# Side-chain changes in an antibody against a Streptomyces nucleic acid-binding protein

A tryptophan on a long loop between helices is the most distinctive residue of this site on a Streptomyces nucleic acid-binding protein. Leucines, arginines and acidic residues share the surface with it.

Target sequence: MATTYDFPSDLLAGQEELHQVRAELSALLKRLPWSVEPLDGFSDENGWRKVERPASPGWSADEQAEVEKLRRRERELAVFVSTHRYWSEITGPDQVTARSELKRAHEDPARKTPPGNT

Starting antibody Fv: VH: QVHLVQSGSELKKPGASVKVSCKASGYDFDLYIVKWVRQAPGQGLEWMGWIFELLDKPAYAQGFTGRFVFSLDTSVDTAFLEISSLKTEDTGIYYCATGTPDYAGQDYFFSGDTEVWGRGTLVTVSS VL: QSVLTQPPSASGTPGQSVNISCSGSSSNIRKSYFYWYQQLPGTAPKLLIYRNNKRASGVPDRFSGSKSDTSASLAISGLRSEDEADYYCATVDYRTLTMLFGGGTKLTVL

Computed backbone of the complex, before any changes:
């Protein structure tokens, strides 16, 4: 029988928001140019397989601010989750399993908060 | 407070495979960007590449695009390096590292003011 | 191919200053940041300097970095016996978006 951990609701909500922030950050990084600073494009055929990169305009100030906002929130949530007082109630060996289960809790329908409880 | 704990030494024969693990302890950083470095005996450091969960694919340095595979399982804060078809020249210490990206520079995916290293995993490949 | 060249060794006596040079071989390095790492005997590398001249967290102010064109320098003032280590410069290889290390400099404190 797998041990089911009874995570506090604020810890579950924090972990869920962390997943959401990371999904937003991932989508943003994939849309942004490959470098933060402007760089010329290049194509390298010397001794390697062909490598091509388009010129990068860099990131605008607004784009940098958006990334920084998401990363700040991500860090805040990661610290909140990792240092939550709930972990002091779990012994060392069980803590590894419990932390892993928390990270996957969004995949478990049995743990979802019922609709309309906001 | 973040520590990277790497798996123990490995002794392998040519042609075998090895999987080195790198687990974060203490959660002030996300283990979703991990860099790998090799050091052959008596030699300097070689960047092998990095993996960043928020991007679709790892980046491998020249010479590491074939038999070397990075993977990342953030649910257990563990990064992996798998080397297939081991050769004797793969003998060395394999380090993992993580850190805060340098947001203010053109090298966004590389460390800023904080970078944490594992102690290394010795992989010995001999007949 | 991009190569970072460092002197293979350097030496100094306690209290002196020492500079360790790092020379890039291509113009693409002109736009790249330089990084410096310390590797004490038997240990993992430790980041000292990022973005040419910024000290990493916990690094004493007697360590400083600089860049001019495609070259970089690590300066260590007030040399101490615990500074005896290998020192590596690094920069970005834009072709792979990974780093290149220099060959390393073994610093001996006499």
């Amino acid at each position: 029988m797998a041990t089911t951990y009874d995570f506090p609701s604020d810890l579950l909500a924090g972990q869920e928001e962390l997943h959401q922030v990371r999904a937003e950050l991932s989508a943003l990084l994939k849309r942004l140019p490959w470098s933060v600073e402007p760089l010329d494009g290049f194509s390298d055929e010397n001794g390697w397989r062909k490598v091509e990169r388009p010129a990068s305009p860099g990131w605008s100030a607004d784009e940098q601010a958006e990334v920084e906002k998401l990363r700040r929130r991500e860090r805040e949530l990661a610290v909140f989750v990792s240092t939550h007082r709930y972990w002091s109630e779990i012994t060392g060996p069980d803590q590894v399993t419990a932390r892993s289960e928390l990270k996957r809790a969004h995949e478990d329908p049995a743990r979802k908060t019922p609709p309309g409880n906001t | 407070q973040v520590h990277l704990v790497q798996s123990g030494s490995e002794l392998k024969k040519p042609g075998a495979s090895v999987k080195v693990s790198c687990k974060a302890s203490g959660y002030d950083f996300d283990l979703y960007i991990v860099k790998w470095v090799r050091q052959a005996p008596g030699q300097g450091l070689e960047w092998m590449g990095w993996i960043f969960e928020l991007l679709d694919k790892p980046a491998y340095a020249q010479g590491f695009t074939g038999r070397f595979v990075f993977s990342l399982d953030t649910s257990v804060d563990t990064a992996f390096l798998e080397i297939s078809s081991l050769k004797t020249e793969d003998t060395g210490i394999y380090y993992c590292a993580t850190g805060t990206p340098d947001y203010a520079g053109q090298d966004y995916f590389f460390s800023g003011d904080t970078e944490v290293w594992g102690r290394g995993t010795l992989v010995t490949v001999s007949s | 191919q991009s190569v970072l060249t460092q002197p293979p060794s350097a030496s100094g006596t306690p209290g002196q200053s020492v500079n360790i040079s790092c020379s890039g071989s291509s113009s693409n390095i002109r736009k790249s940041y330089f990084y410096w790492y310390q590797q004490l005997p038997g240990t993992a590398p430790k980041l000292l300097i990022y973005r040419n001249n910024k000290r990493a967290s916990g690094v004493p102010d007697r360590f400083s970095g600089s860049k001019s064109d495609t070259s970089a320098s690590l300066a260590i003032s007030g040399l101490r016996s615990e500074d005896e280590a290998d020192y590596y410069c690094a920069t970005v290889d834009y072709r792979t978006l990974t780093m290149l290390f220099g060959g390393g400099t073994k610093l001996t404190v006499l």

All structures and binding changes here were computed, and none was checked by experiment.

Numbering runs sequentially along each chain. Antibody residues are marked heavy or light, and unmarked residues belong to the target. Each mutant was compared with the parent, the best design up to that point, and only improvements were carried forward.

## 1. Heavy L54T + heavy G105I

Heavy L54, in CDR-H2, lay against the helical residues R22, L25, S26 and L29, while heavy G105, in CDR-H3, grazed V36 and E37. With these substitutions, predicted affinity fell. The mutant could not be placed reliably on the target, so its contacts offered no explanation.

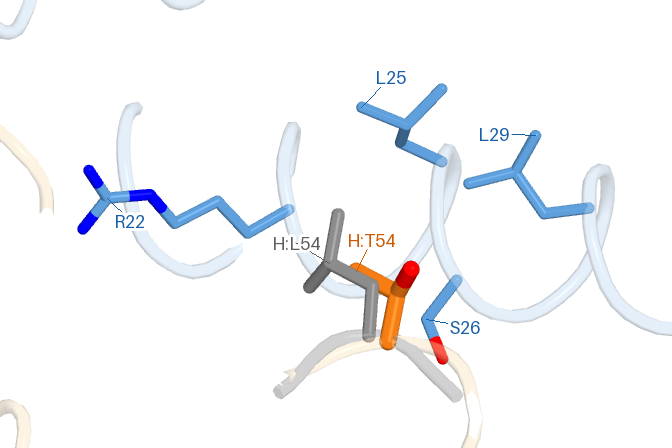
Heavy L54T, laid onto the parent's pose near R22, L25, S26 and L29, with the old side chain gray, the new one orange and target residues blue. These views use one predicted model apiece and draw its polar contacts as dashes; the description keeps to bonds found in a majority of the models.

## 2. Heavy Y32Q + heavy Q106R

Heavy Y32, in CDR-H1, touched R22 and hydrogen-bonded to E74, and heavy Q106, in CDR-H3, rested on E37. In this mutant, the modelled interaction was about as strong as before.

Heavy R106 formed a salt bridge with E37 and backbone hydrogen bonds with V36 and E37, but heavy Q32 made no lasting contact and the pose shifted. Gains and losses may have cancelled.

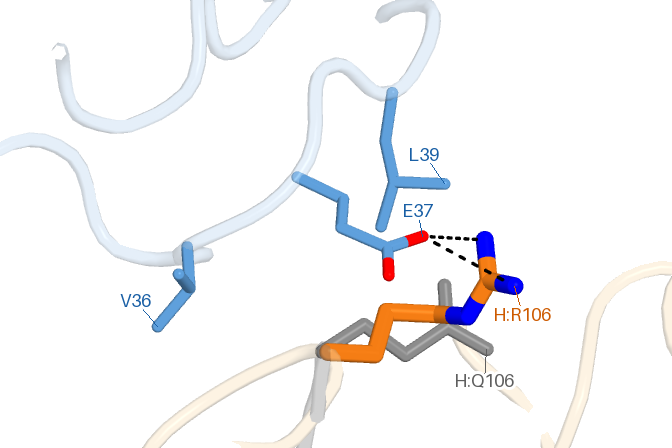
Heavy Q106R beside V36, E37 and L39.

## 3. Heavy L54I + light L97E

Heavy L54 sat on the helix from R22 to L29, and light L97, in CDR-L3, leaned on W34 and R53. The pair pushed predicted binding downward. No dependable pose emerged, though a charged glutamate may be a poor replacement for leucine against a tryptophan ring.

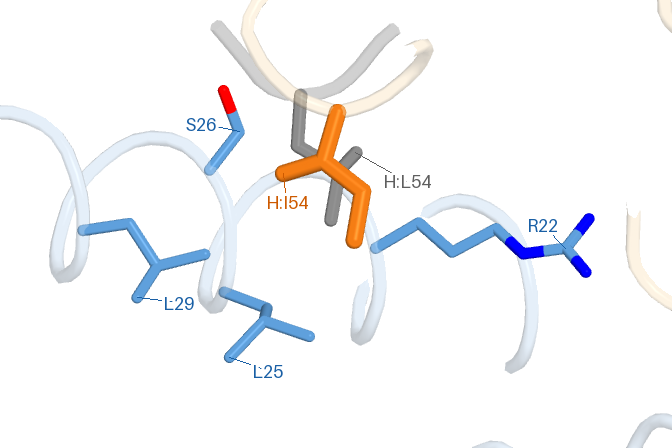
Heavy L54I beside R22, L25, S26 and L29.

## 4. Heavy L31A + heavy D107F

Neither heavy L31, in CDR-H1, nor heavy D107, in CDR-H3, touched the target consistently. The binder bearing both substitutions was predicted to outperform the parent by far, and it became the new parent.

Heavy F107 settled against W34, S35 and L39, and its neighbour heavy Q106 gained a backbone hydrogen bond with V36. Heavy A31 only brushed R22 and E74, while heavy Y32 let go of E74. An aromatic ring probably suited the largely nonpolar loop patch better than a carboxylate, although neither substitution was tested alone.

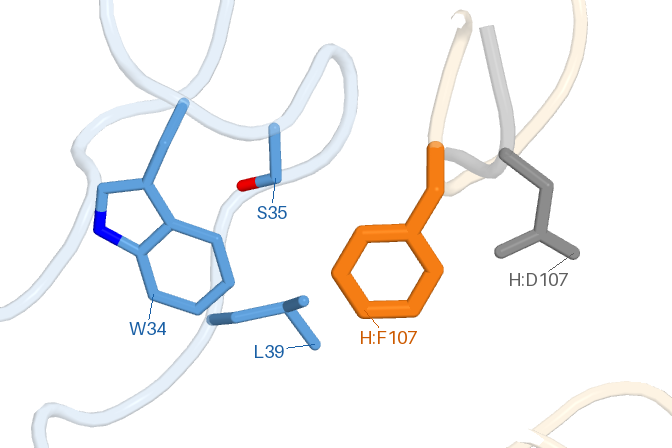
Heavy D107F beside W34, S35 and L39.

## 5. Heavy L55Q + heavy F107M

Heavy L55, in CDR-H2, touched L29, and heavy F107 covered W34, S35 and L39. When the binder carried these substitutions, its computed affinity fell sharply.

Heavy M107 reached only W34, heavy Q55 disengaged, and heavy D30 lost its salt bridge to R22. Reduced hydrophobic contact at either substituted position could have contributed.

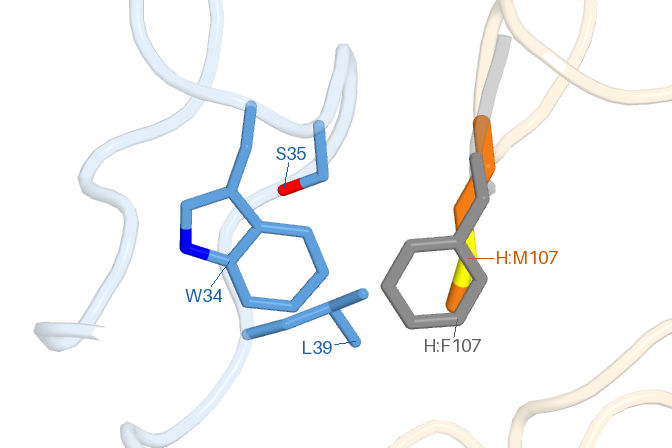
Heavy F107M beside W34, S35 and L39.

## 6. Heavy A31E + light L97G

Heavy A31 lay just within reach of R22 and E74, and light L97 rested on W34 and R53. Through these changes, predicted affinity dropped steeply.

The pose was too uncertain to interpret. Glutamate might have been repelled by E74, and glycine had no side chain to offer W34.

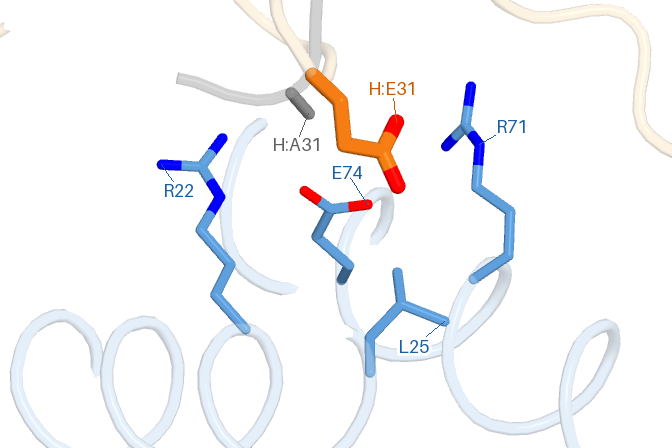
Heavy A31E near R22, L25, R71 and E74.

## 7. Heavy F29E

Heavy F29, in CDR-H1, only skimmed K103. In this mutant, predicted binding strength was preserved.

Heavy E29 made a backbone hydrogen bond to R22. Heavy D28 and heavy D30 lost their salt bridges to R22, with heavy D30 pairing with R75 instead. The loop apparently exchanged polar contacts for others of similar value.

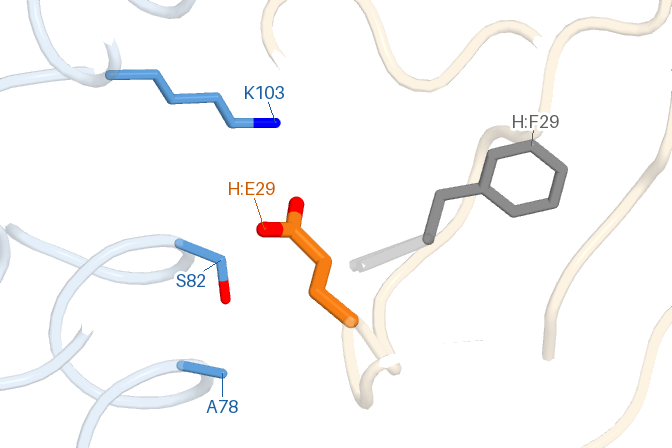
Heavy F29E near A78, S82 and K103, with the parent laid onto the new pose.

## 8. Light Y33N

Light Y33, in CDR-L1, hydrogen-bonded to E37. Basically, the substitution left computed binding where it was. The shorter light N33 made no stable contact, suggesting that this bond added little, as often happens when water can replace a partner.

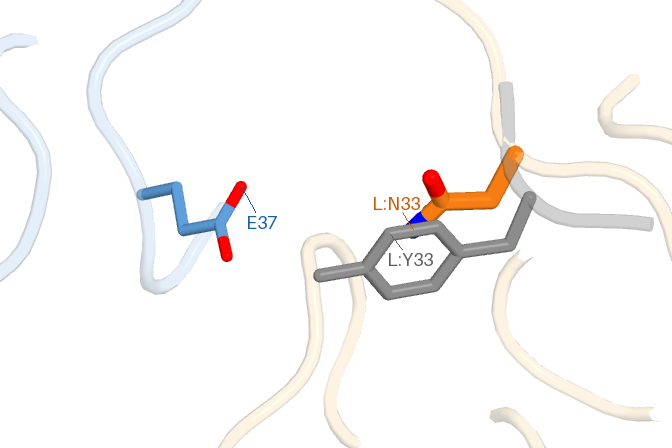
Light Y33N near E37.

## 9. Heavy L54W + heavy L55I

In this parent, heavy L54 contacted L25, S26 and L29, and heavy L55 also met L29. The binder bearing the pair underperformed the parent in the predictions.

Heavy W54 kept those contacts and added R22, but heavy I55 merely grazed K30. Heavy Y108 also lost V36, and light K31 lost its salt bridge to D40. The bulky indole or its branched neighbour may have disturbed the wider fit.

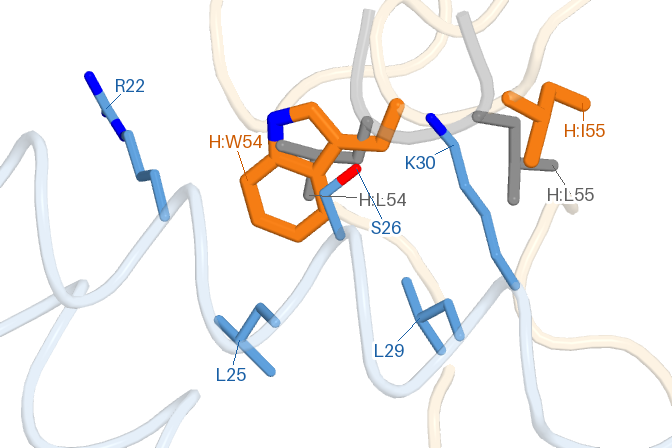
Heavy L54W + heavy L55I beside R22, L25, S26, L29 and K30.

## 10. Heavy T100E

Heavy T100, in CDR-H3, had no regular partner on the target. Once the binder carried glutamate there, its predicted affinity rose, and this mutant became the parent.

Heavy E100 formed salt bridges with R71 and R75, a turn apart on one helix. Glutamate likely supplied the reach and negative charge that threonine lacked.

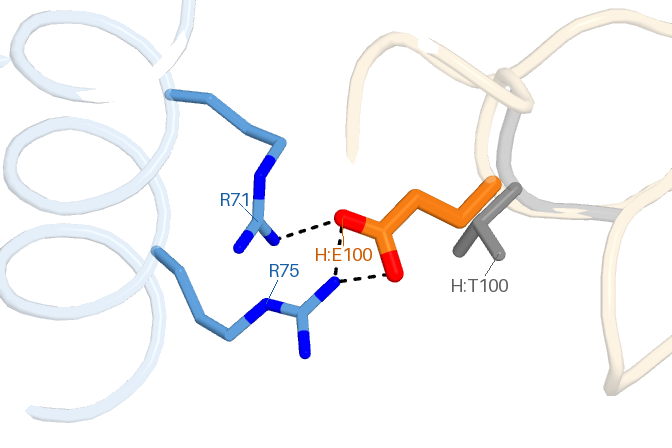
Heavy T100E beside R71 and R75.

## 11. Heavy L54V

Heavy L54 spanned R22, L25, S26 and L29, with a backbone hydrogen bond to S26. Through this substitution alone, modelled affinity fell greatly.

Heavy V54 kept the hydrogen bond but lost R22 and L25. Valine is shorter and branches next to the backbone, so it probably could not cover the helix as leucine did.

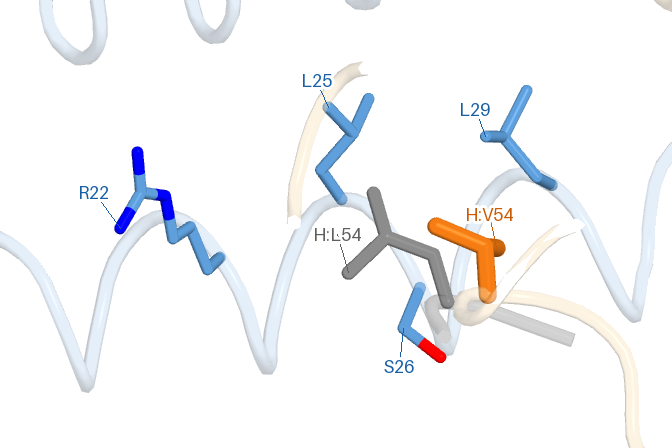
Heavy L54V beside R22, L25, S26 and L29.

## 12. Heavy L54I + heavy D56S

Heavy L54 covered the same helical patch, while nearby heavy D56 formed a salt bridge with K30. In this mutant, the predicted interaction was severely weakened.

Heavy I54 lost R22 and L29, and heavy S56 scarcely reached K30. Both the altered branching and the missing charge may have mattered.

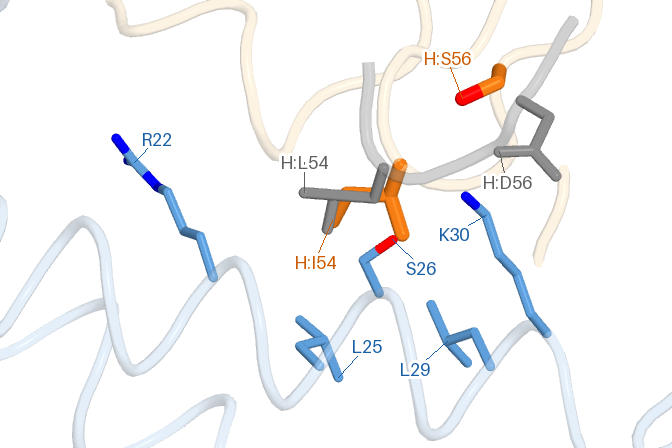
Heavy L54I + heavy D56S beside R22, L25, S26, L29 and K30.

## 13. Heavy F29H + light R95V

Heavy F29 had no persistent contact in this parent. Light R95, in CDR-L3, touched F42, paired with D44 and made a backbone hydrogen bond to R53. Together, the substitutions pushed computed binding downward.

Heavy H29 remained unengaged, and light V95 touched only V51. Since heavy position 29 had tolerated glutamate, losing the arginine was the likelier cause.

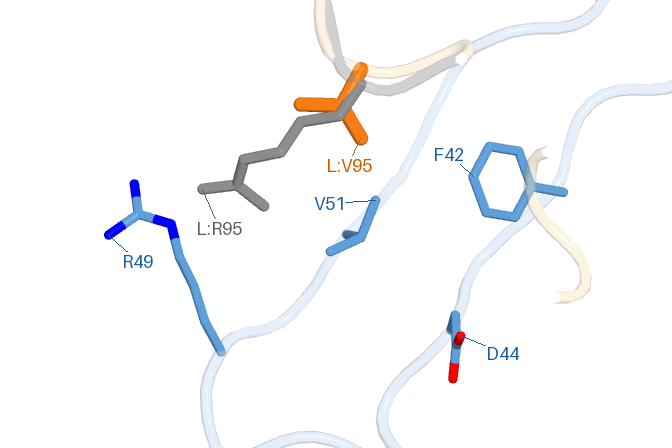
Light R95V near F42, D44, R49 and V51.

## 14. Heavy L54Y + light R95W

Heavy L54 lay on its helical patch, and light R95 engaged F42, D44 and R53. The binder bearing both aromatics was predicted to underperform the parent.

Heavy Y54 kept the helix contacts and added hydrogen bonds to R22 and E74. Light W95 retained F42 and R53 but lacked the D44 salt bridge, again suggesting a role for that charge, though tyrosine may have had its own cost.

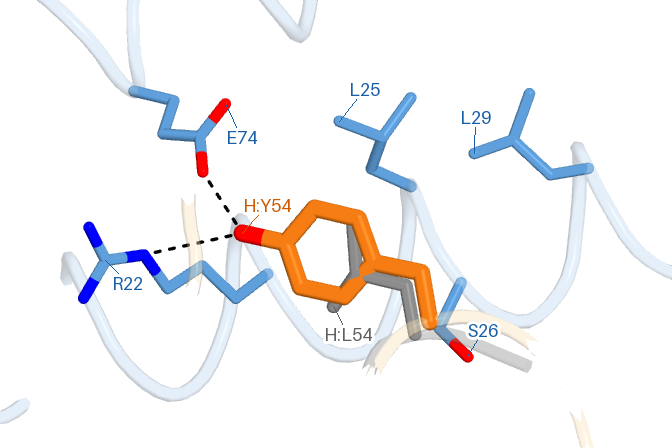
Heavy L54Y beside R22, L25, S26, L29 and E74.

## 15. Heavy D28N + heavy Y103M

Heavy D28, in CDR-H1, had no stable partner here, whereas heavy Y103, in CDR-H3, nestled among L29, W59, V67 and R71. When the binder carried both changes, its expected affinity fell.

Heavy M103 kept only W59 and V67, and heavy N28 brushed T83. Methionine probably filled this space less well than a broad ring.

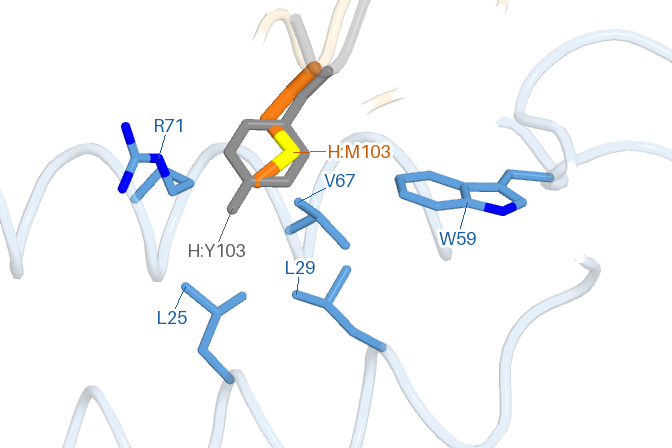
Heavy Y103M near L25, L29, W59, V67 and R71.

## 16. Heavy Y27R + heavy L54F

Heavy Y27, in CDR-H1, was unengaged in this parent, and heavy L54 touched R22, L25, S26 and L29. With these substitutions, predicted affinity held steady.

Heavy R27 found no partner, while heavy F54 reproduced leucine's contacts. The patch apparently accepted a plain ring that, like leucine, branches farther from the backbone than valine.

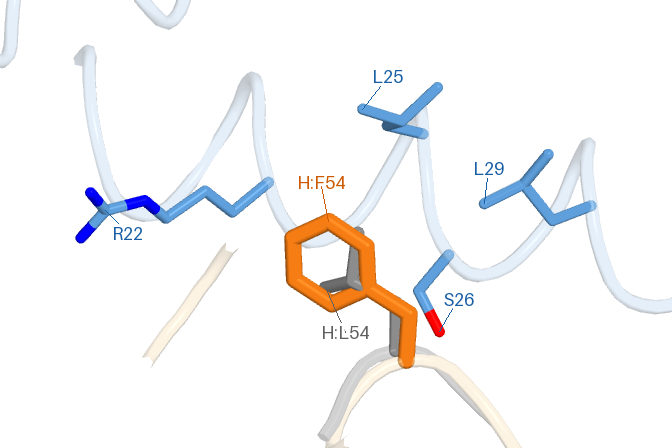
Heavy L54F beside R22, L25, S26 and L29.

## 17. Heavy Y108F + light L97G

Heavy Y108, in CDR-H3, contacted L29, V36 and W59, and light L97 lay against W34 and R53. In this mutant, the computed interaction was much weaker.

Heavy F108 retained only W59, and light G97 lost hold of the target. Both mutants containing light L97G fared badly, which implicated the leucine without isolating it from the accompanying changes.

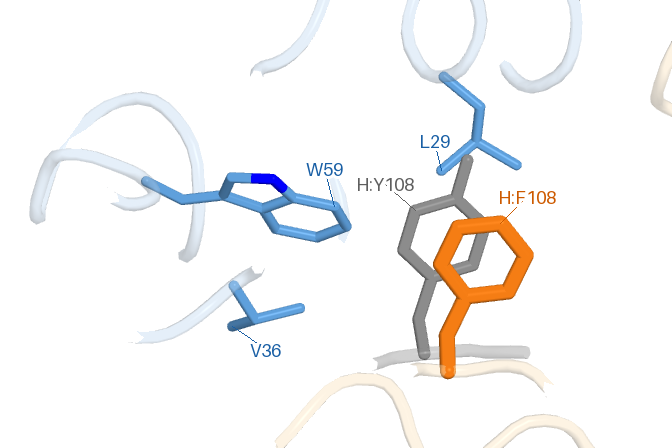
Heavy Y108F beside L29, V36 and W59.

## What this target wants from a binder

The best design was mutant 10, carrying heavy L31A + heavy T100E + heavy D107F. It was predicted to bind far better than the starting antibody, with moderate confidence in the modelled interface.

Final sequences: VH: QVHLVQSGSELKKPGASVKVSCKASGYDFDAYIVKWVRQAPGQGLEWMGWIFELLDKPAYAQGFTGRFVFSLDTSVDTAFLEISSLKTEDTGIYYCATGEPDYAGQFYFFSGDTEVWGRGTLVTVSS VL: QSVLTQPPSASGTPGQSVNISCSGSSSNIRKSYFYWYQQLPGTAPKLLIYRNNKRASGVPDRFSGSKSDTSASLAISGLRSEDEADYYCATVDYRTLTMLFGGGTKLTVL

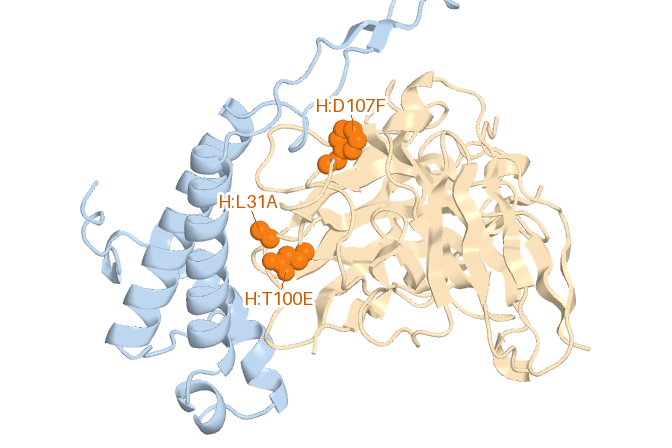
The whole final complex, with the target pale blue, the binder pale orange and side chains that differ from the start as orange spheres.

The predictions favored an aromatic CDR-H3, with heavy F107 against W34 and L39, and heavy Y103 and heavy Y108 against L29 and W59. They also favored leucine at light 97 and at heavy 54, where phenylalanine appeared acceptable too.

Around these nonpolar contacts, they favored complementary charges: heavy E100 for R71 and R75, heavy D56 for K30, and light R95 for D44. Heavy 29 and light 33 each tolerated a substitution.

The predictions argued against valine, isoleucine or threonine at heavy 54, against replacing the contacting CDR-H3 rings with methionine, and against removing light L97 or those charges. The benefit of heavy T100E and the cost of heavy L54V were seen in isolation, while the other preferences rested on paired substitutions and were less certain.